# Mutating a minibinder against a Bacteroidota TPR protein

The target is a tetratricopeptide TPR_1 repeat-containing protein from Bacteroidota, or possibly one domain of it.

Target sequence: MNRLEKLHEFLNAEPNDPFLKYALATEYLRINNHQEALKFYLDLVKNHEDYVGTYYHLGKLYEALGEKEKALATYEKGIDVARKIKDQHALSELLGVYNNLQDELYD

Starting minibinder, 85 residues: SLQEELDQKVIEKVFLEGIFEIKEIAKEFREEENPKMEKYEKKFDKLRKKFFKQVEGLNPDGVEEFKLHLTDLVKFYINVLKQSQ

Folding the sequences together gives this model.
């Protein structure tokens, strides 16, 4: 049984588990299925917005798709979440990618 | 190479076992009354060390990617559990 089939089995048993949605998103990204990866990352933002780990990866996915303004908006939302939950590591990481991308766009 | 392909298949199988055990630790956390996050962070650390050992000696690039990926997943779930308190 391949990884996607097994991960979907897990998700079917626990449809609201953000960890399984995240694992599926990262697996779809690894096999270059950007549309399915985007679907699961967007689901995480919508239904589990306080999970800060989503925003870095979704922002990077938008950059890979050439959607740099959406990437900036995603990183900015992640920064707000990181401050709210007081996650200094996530905050530092998100500020770094936000500032680098903003400099690229408005340099 | 054929050996790199065989190594990658082993790493992928170990990855799925890692996913399963991460979920089992999280289930234990959710079922415990007043769980201590430090206890579970230690359990996740032991899980990572166990699975790192299972891939030791395989294709170095695949092992490095696996270690980074498993660590990212563990960090994600620790955050999920912290938000559930």
């Amino acid at each position: 049984m391949n990884r996607l089939e097994k991960l979907h089995e897990f998700l079917n048993a626990e449809p609201n588990d953000p960890f399984l949605k995240y694992a599926l998103a990262t697996e779809y990204l690894r096999i270059n299925n950007h549309q399915e990866a985007l679907k699961f990352y967007l689901d995480l933002v919508k239904n589990h917005e306080d999970y800060v780990g989503t925003y870095y990866h979704l922002g990077k996915l938008y950059e890979a798709l050439g959607e740099k303004e959406k990437a900036l908006a995603t990183y900015e939302k992640g920064i707000d979440v990181a401050r709210k939950i007081k996650d200094q590591h996530a905050l530092s990481e998100l500020l770094g990618v936000y500032n680098n991308l903003q400099d690229e766009l408005y340099d | 190479s054929l050996q790199e392909e065989l190594d990658q298949k082993v790493i992928e199988k170990v990855f799925l076992e890692g996913i399963f055990e991460i979920k089992e630790i999280a289930k234990e956390f959710r079922e415990e009354e007043n769980p201590k996050m430090e206890k579970y962070e230690k359990k996740f650390d032991k899980l990572r060390k166990k699975f790192f050992k299972q891939v030791e000696g395989l294709n170095p690039d695949g092992v490095e990617e696996f270690k980074l990926h498993l660590t990212d997943l563990v960090k994600f779930y620790i955050n999920v559990l912290k938000q559930s308190q």

The binder meets a mostly helical site. Its helix 1 lies against the target's Arg3, Lys6, Leu7 and Phe10, while helix 3 covers the target's Pro18, Tyr22 and Tyr51 and makes polar contacts with Thr26, Arg30 and His57. Both helices touch target Phe19.

All structures and binding outcomes here are computed, and none is measured. Each mutant is built from and compared with the current lead, the best design so far. Mutations always refer to the binder.

## Tyr77 to Gln

What happens when an aromatic ring on helix 3 becomes a slimmer amide?

Result: The modelled interaction gets much stronger, and this mutant becomes the current lead. Glutamine rests on target Phe19 as tyrosine did, while binder Lys23 loses its salt bridge to target Asp17. These contacts do not explain the gain, though the ring may be too bulky here.

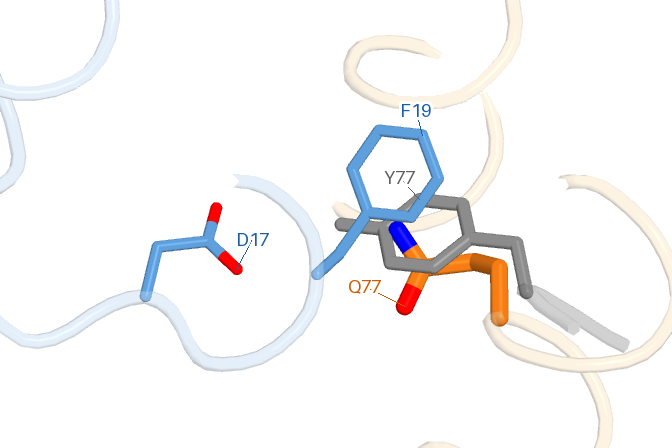
Tyr77 to Gln near target Asp17 and Phe19, with the old side chain gray, the new one orange and target residues blue. Only one of the repeated predictions is pictured each time, with dashes for its possible hydrogen bonds; the text follows the consensus of the predictions, so the two can differ.

## Glu12 to Arg, Phe15 to Leu, Gln77 to Tyr

How do a charge reversal and a smaller hydrophobe on helix 1 combine with tyrosine's return?

Result: The calculation strongly disfavors them. In the lead, positions 12 and 15 touch target Arg3, but the mutant cannot be placed reliably. Repulsion between arginines is plausible, and tyrosine has already fared poorly at 77, so the blame may be shared.

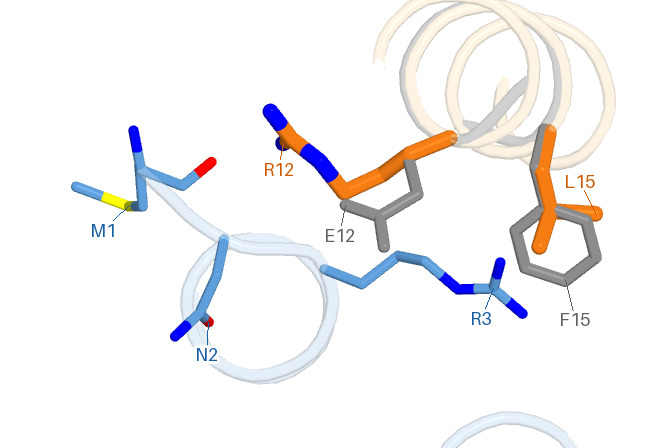
Glu12 to Arg and Phe15 to Leu, overlaid on the lead's pose near target Met1, Asn2 and Arg3.

## Lys23 to Met, Leu73 to Phe, Gln77 to Glu

What if helix 1 loses a charge while helix 3 gains a ring and an acid?

Result: Binding is predicted to diminish sharply, so the lead stays. All three original residues touch target Phe19, and binder Lys23 also pairs with target Glu14. No dependable arrangement emerges for the mutant. Crowding or charge beside that target ring could be responsible.

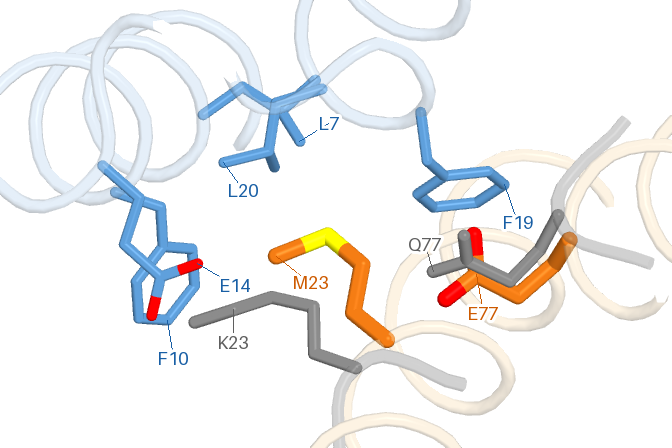
Lys23 to Met and Gln77 to Glu, with target Phe10, Glu14, Phe19 and Leu20.

## Asn79 to Gln

Does lengthening a helix 3 amide by one carbon matter?

Result: Predicted binding is about the same, and the mutation is not kept. Like asparagine, glutamine touches target Tyr51 and hydrogen-bonds to the Val52 backbone. It also reaches the backbone of target Asp50, a reminder that added contacts need not bring a gain.

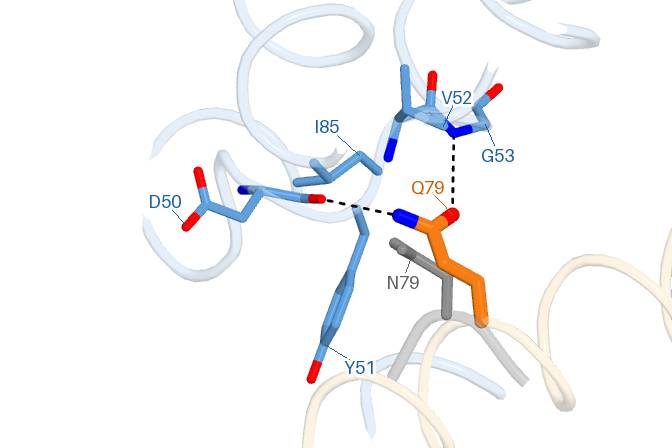
Asn79 to Gln beside target Asp50, Tyr51 and Val52.

## Leu16 to Ile, Phe20 to Glu, Asn79 to Asp

What comes of shifting a branch point and adding an acid to each contacting helix?

Result: The combination is predicted to boost binding and becomes the current lead. Binder Ile16 still lies on target Arg3 and Lys6, and binder Glu20 on target Phe10. Asp79 keeps the bond to target Val52's backbone but leaves Tyr51. Elsewhere, binder Glu65 and Phe76 gain packing against target Arg30 and Pro18 respectively, and binder Gln83 bonds to target Asp50's backbone. No single mutation can be credited.

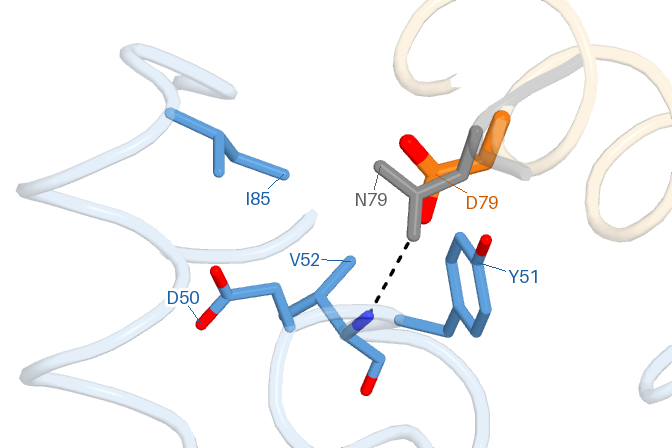
Asn79 to Asp beside target Asp50, Tyr51 and Val52.

## Glu12 to Asp, His69 to Asp, Asp79 to Gln

Suppose an acid shortens on helix 1 and another moves along helix 3: what follows?

Result: The calculation shows no clear preference, and the lead stands. Binder Asp12 and Asp69 both form salt bridges with target Arg3, and Asp69 also pairs with Arg30. However, position 69 leaves target Thr26, and 79 trades its backbone bond for contact with target Tyr51. Gains and losses may cancel.

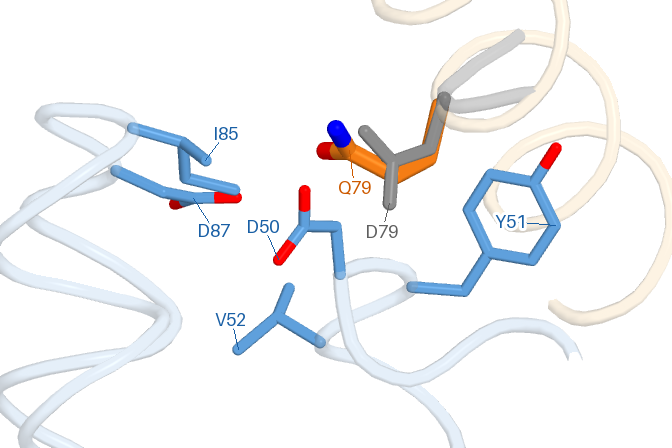
Asp79 to Gln, with target Tyr51, Val52 and Asp87.

## Ile16 to Tyr

How does an aromatic ring fare at this helix 1 position?

Result: The modelled interaction gets much weaker, so isoleucine stays. Tyrosine touches the same target residues, Arg3 and Lys6, leaving the drop unexplained by contacts. Its rigid ring may fit their long side chains less well than a compact aliphatic group.

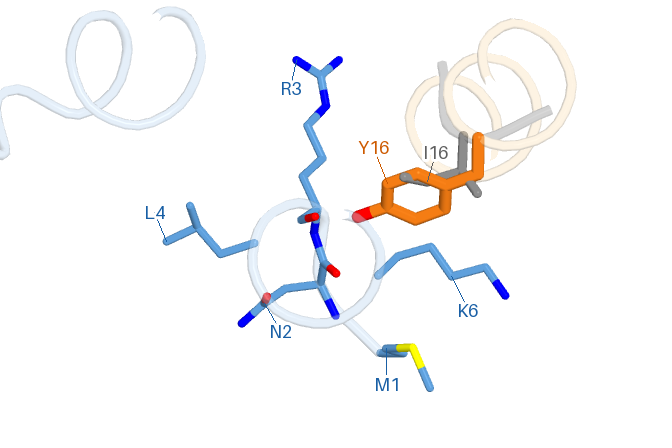
Ile16 to Tyr beside target Arg3 and Lys6.

## Glu12 to Asp, Lys23 to Leu

What if the shorter acid comes with a hydrophobic replacement for lysine on helix 1?

Result: This pair is favored by the calculation and becomes the current lead. Binder Asp12 adds a salt bridge to target Arg3. Leu23 keeps lysine's contacts with target Phe10 and Leu20 and adds Phe19, while binder Ile16 now reaches Phe10. Leucine plausibly suits this oily patch better than a charged residue, although neither mutation is tested alone.

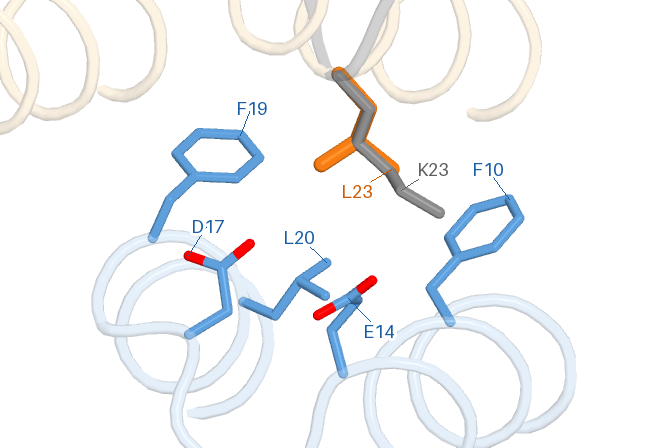
Lys23 to Leu among target Phe10, Phe19 and Leu20.

## Gln77 to Ala

What does trimming this helix 3 side chain to a methyl group do?

Result: The modelled interaction holds about steady, and the lead keeps glutamine. Alanine still touches target Phe19, though binder Phe76 loses target Pro18. This suggests that the earlier gain at 77 owes more to removing tyrosine than to adding an amide.

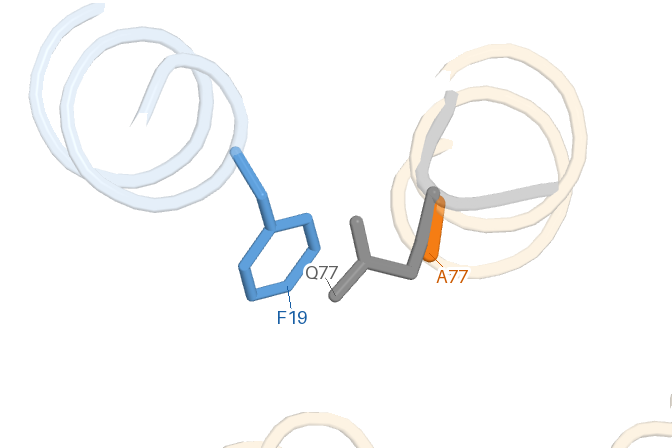
Gln77 to Ala beside target Phe19.

## Phe15 to Gln, Phe76 to Glu, Gln77 to Tyr

What happens when two phenylalanines turn polar and position 77 regains its ring?

Result: Predicted binding falls steeply, and the mutant is set aside. In the lead, Phe15 touches target Arg3, and Phe76 sits among target Pro18, Phe19, Tyr22 and Tyr51. The mutant's placement is uncertain. Burying an acid among those rings is probably costly, but the other mutations may contribute.

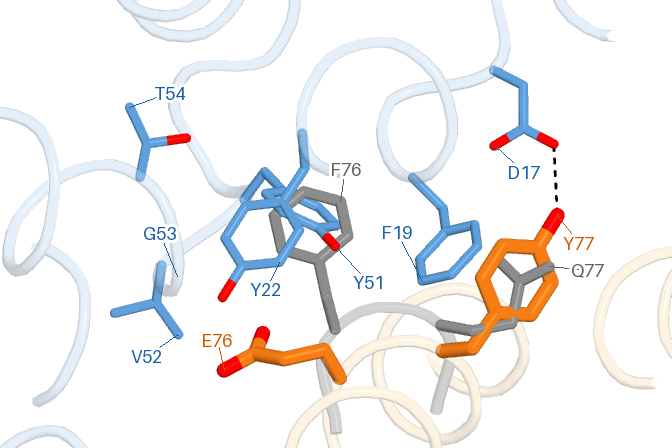
Phe76 to Glu and Gln77 to Tyr, with target Phe19, Tyr22 and Tyr51.

## Phe76 to Trp

How does a larger aromatic group do on helix 3?

Result: Tryptophan is predicted to diminish binding and is not kept. It reaches target Leu44, Gly53 and Thr54 but gives up Pro18, as does binder Val80. Binder Glu65 loses its salt bridge to target Arg30, and binder Asp72 its hydrogen bond to target His57. The extra bulk may shift the whole helix.

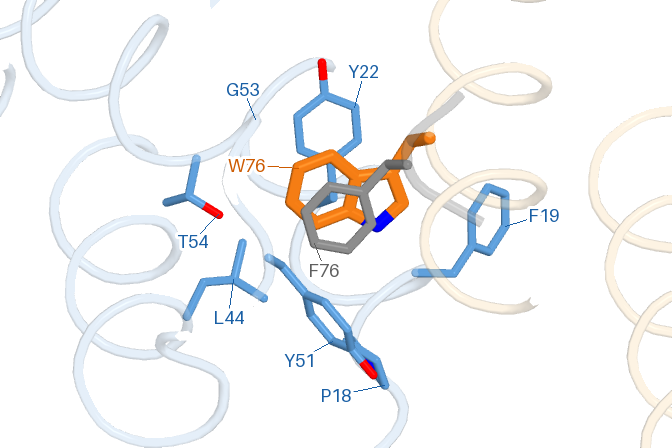
Phe76 to Trp among target Pro18, Phe19, Tyr22, Leu44 and Tyr51.

## Leu73 to Ile

Does the branching of this helix 3 hydrophobe matter?

Result: Predicted binding hardly changes, and leucine stays. Isoleucine retains target Phe19 and Tyr22 but loses target Ala23, suggesting that this last contact is dispensable.

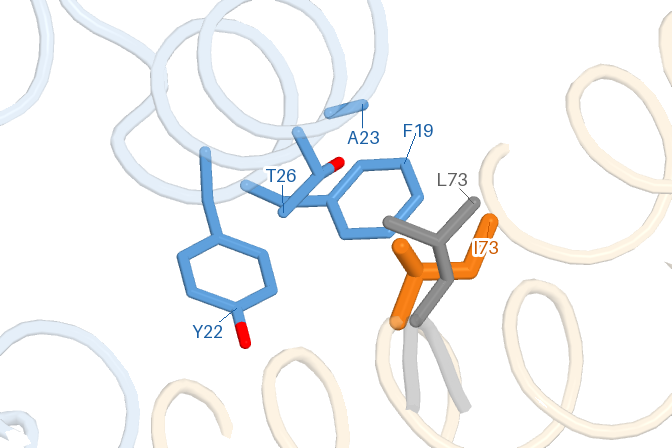
Leu73 to Ile, with target Phe19, Tyr22 and Ala23.

## Ile16 to Leu, His69 to Gln

What if leucine returns to helix 1 while an amide replaces histidine on helix 3?

Result: The calculation rates the two designs about equally, leaving the lead in place. Binder Leu16 keeps target Arg3 and Lys6 but loses Phe10. Binder Gln69 still hydrogen-bonds to target Arg3 but leaves Thr26. Together, these similarly sized replacements appear tolerated.

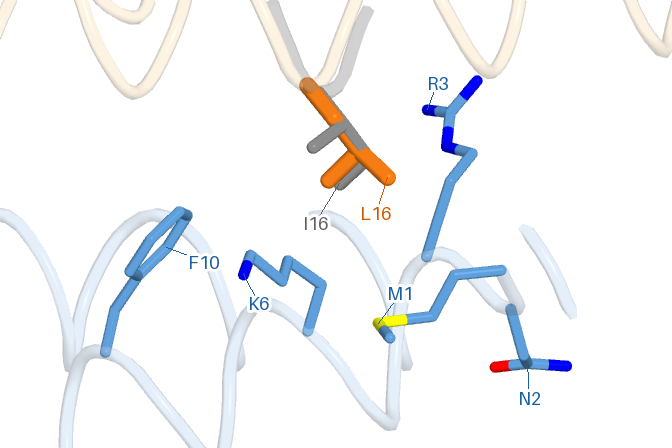
Ile16 to Leu near target Arg3, Lys6 and Phe10.

## Ile16 to Gly, His69 to Tyr, Gln83 to Leu

How does removing a helix 1 side chain combine with a more hydrophobic helix 3?

Result: The modelled interaction gets weaker, and none of these is kept. Binder Gly16 only grazes target Lys6 and Phe10. Tyr69 exchanges hydrogen bonds with target Arg3 and Thr26 for one to target Ala23's backbone, and Leu83 cannot bond to target Asp50's backbone. Lost packing, lost bonds and glycine's tendency to loosen helices could all contribute.

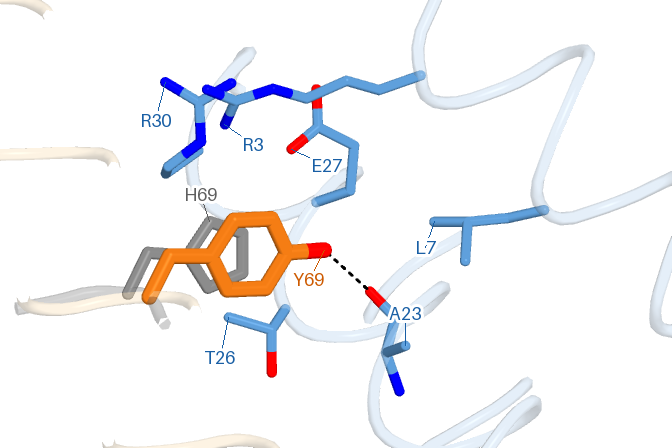
His69 to Tyr among target Arg3, Ala23, Thr26 and Glu27.

## Asp12 to His, Phe15 to Ile, Ile22 to Phe

What follows when helix 1 loses an acid and its phenylalanine moves farther along?

Result: This mutant is heavily disfavored by the calculation and is dropped. Binder His12 hydrogen-bonds to target Arg3 in place of the salt bridge, Ile15 makes no lasting contact, and Phe22 touches target Phe19 as isoleucine did. Binder His69 also loses its bonds to target Arg3 and Thr26, so disruption around Arg3 is a likely factor.

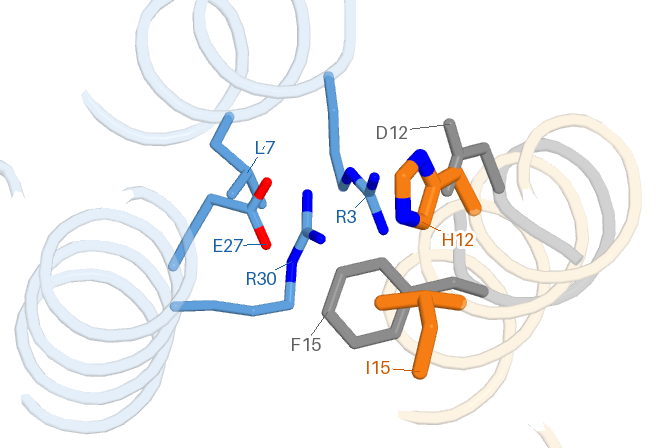
Asp12 to His and Phe15 to Ile, with target Arg3, Leu7 and Arg30.

## Lys75 to Ala, Phe76 to Asn

What is the effect of shrinking two neighbors on helix 3?

Result: Binding is predicted to diminish, and the lead is unchanged. Binder Lys75 only brushes target His89, and alanine has no stable partner. Asn76 hydrogen-bonds to target Tyr22 and the Gly53 backbone but loses Pro18 and Phe19. The new bonds probably fail to repay the lost hydrophobic packing, though the two mutations are not separated.

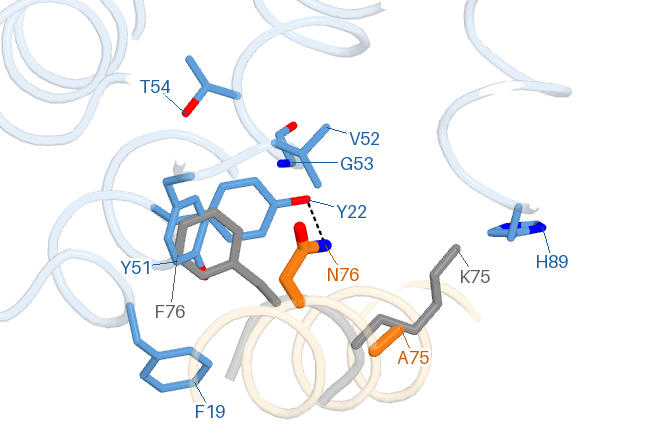
Lys75 to Ala and Phe76 to Asn, with target Phe19, Tyr22, Gly53 and His89.

## The final design

The best design overall carries Glu12 to Asp, Leu16 to Ile, Phe20 to Glu, Lys23 to Leu, Tyr77 to Gln and Asn79 to Asp. Its predicted binding is much stronger than the starting design's, and its interface is modelled with confidence.

Final sequence: SLQEELDQKVIDKVFIEGIEEILEIAKEFREEENPKMEKYEKKFDKLRKKFFKQVEGLNPDGVEEFKLHLTDLVKFQIDVLKQSQ

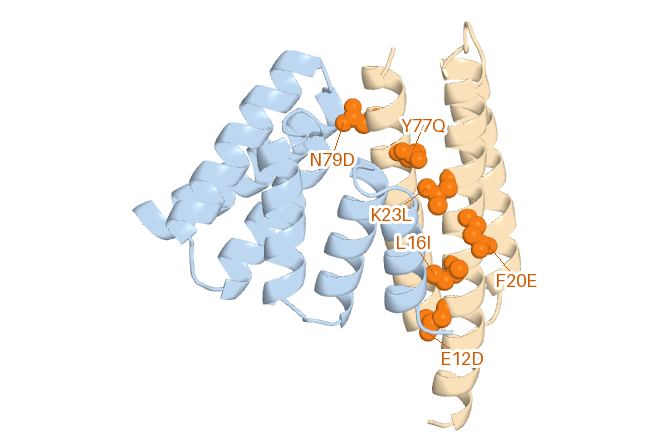
The final complex, with the target pale blue, the binder pale orange and side chains that differ from the start as orange spheres.

## What this target wants from a binder

The predictions favor a closely fitted hydrophobic center. Binder Ile19, Ile22, Leu23, Leu73 and Phe76 surround target Phe19, and binder Val80 covers target Pro18 and Tyr51. Phenylalanine is the best residue tried at 76. Leucine or isoleucine appears acceptable at 16 and 73, and glutamine or alanine at 77.

Around that center, the favored design holds target Arg3 with Asp12, Phe15 and His69. Binder Glu65 pairs with target Arg30, Asp72 hydrogen-bonds to target Tyr22 and His57, and Gln83 bonds to target Asp50's backbone. Binder positions 19, 65, 72 and 80 are never varied, so their roles rest on modelled contacts alone.

The predictions argue against tyrosine at 16 or 77 and tryptophan at 76. Less certainly, because these come in combinations, they disfavor polar residues at 76, glycine at 16, and giving up the acid at 12 or the ring at 15. A new contact is best judged alongside whatever it displaces.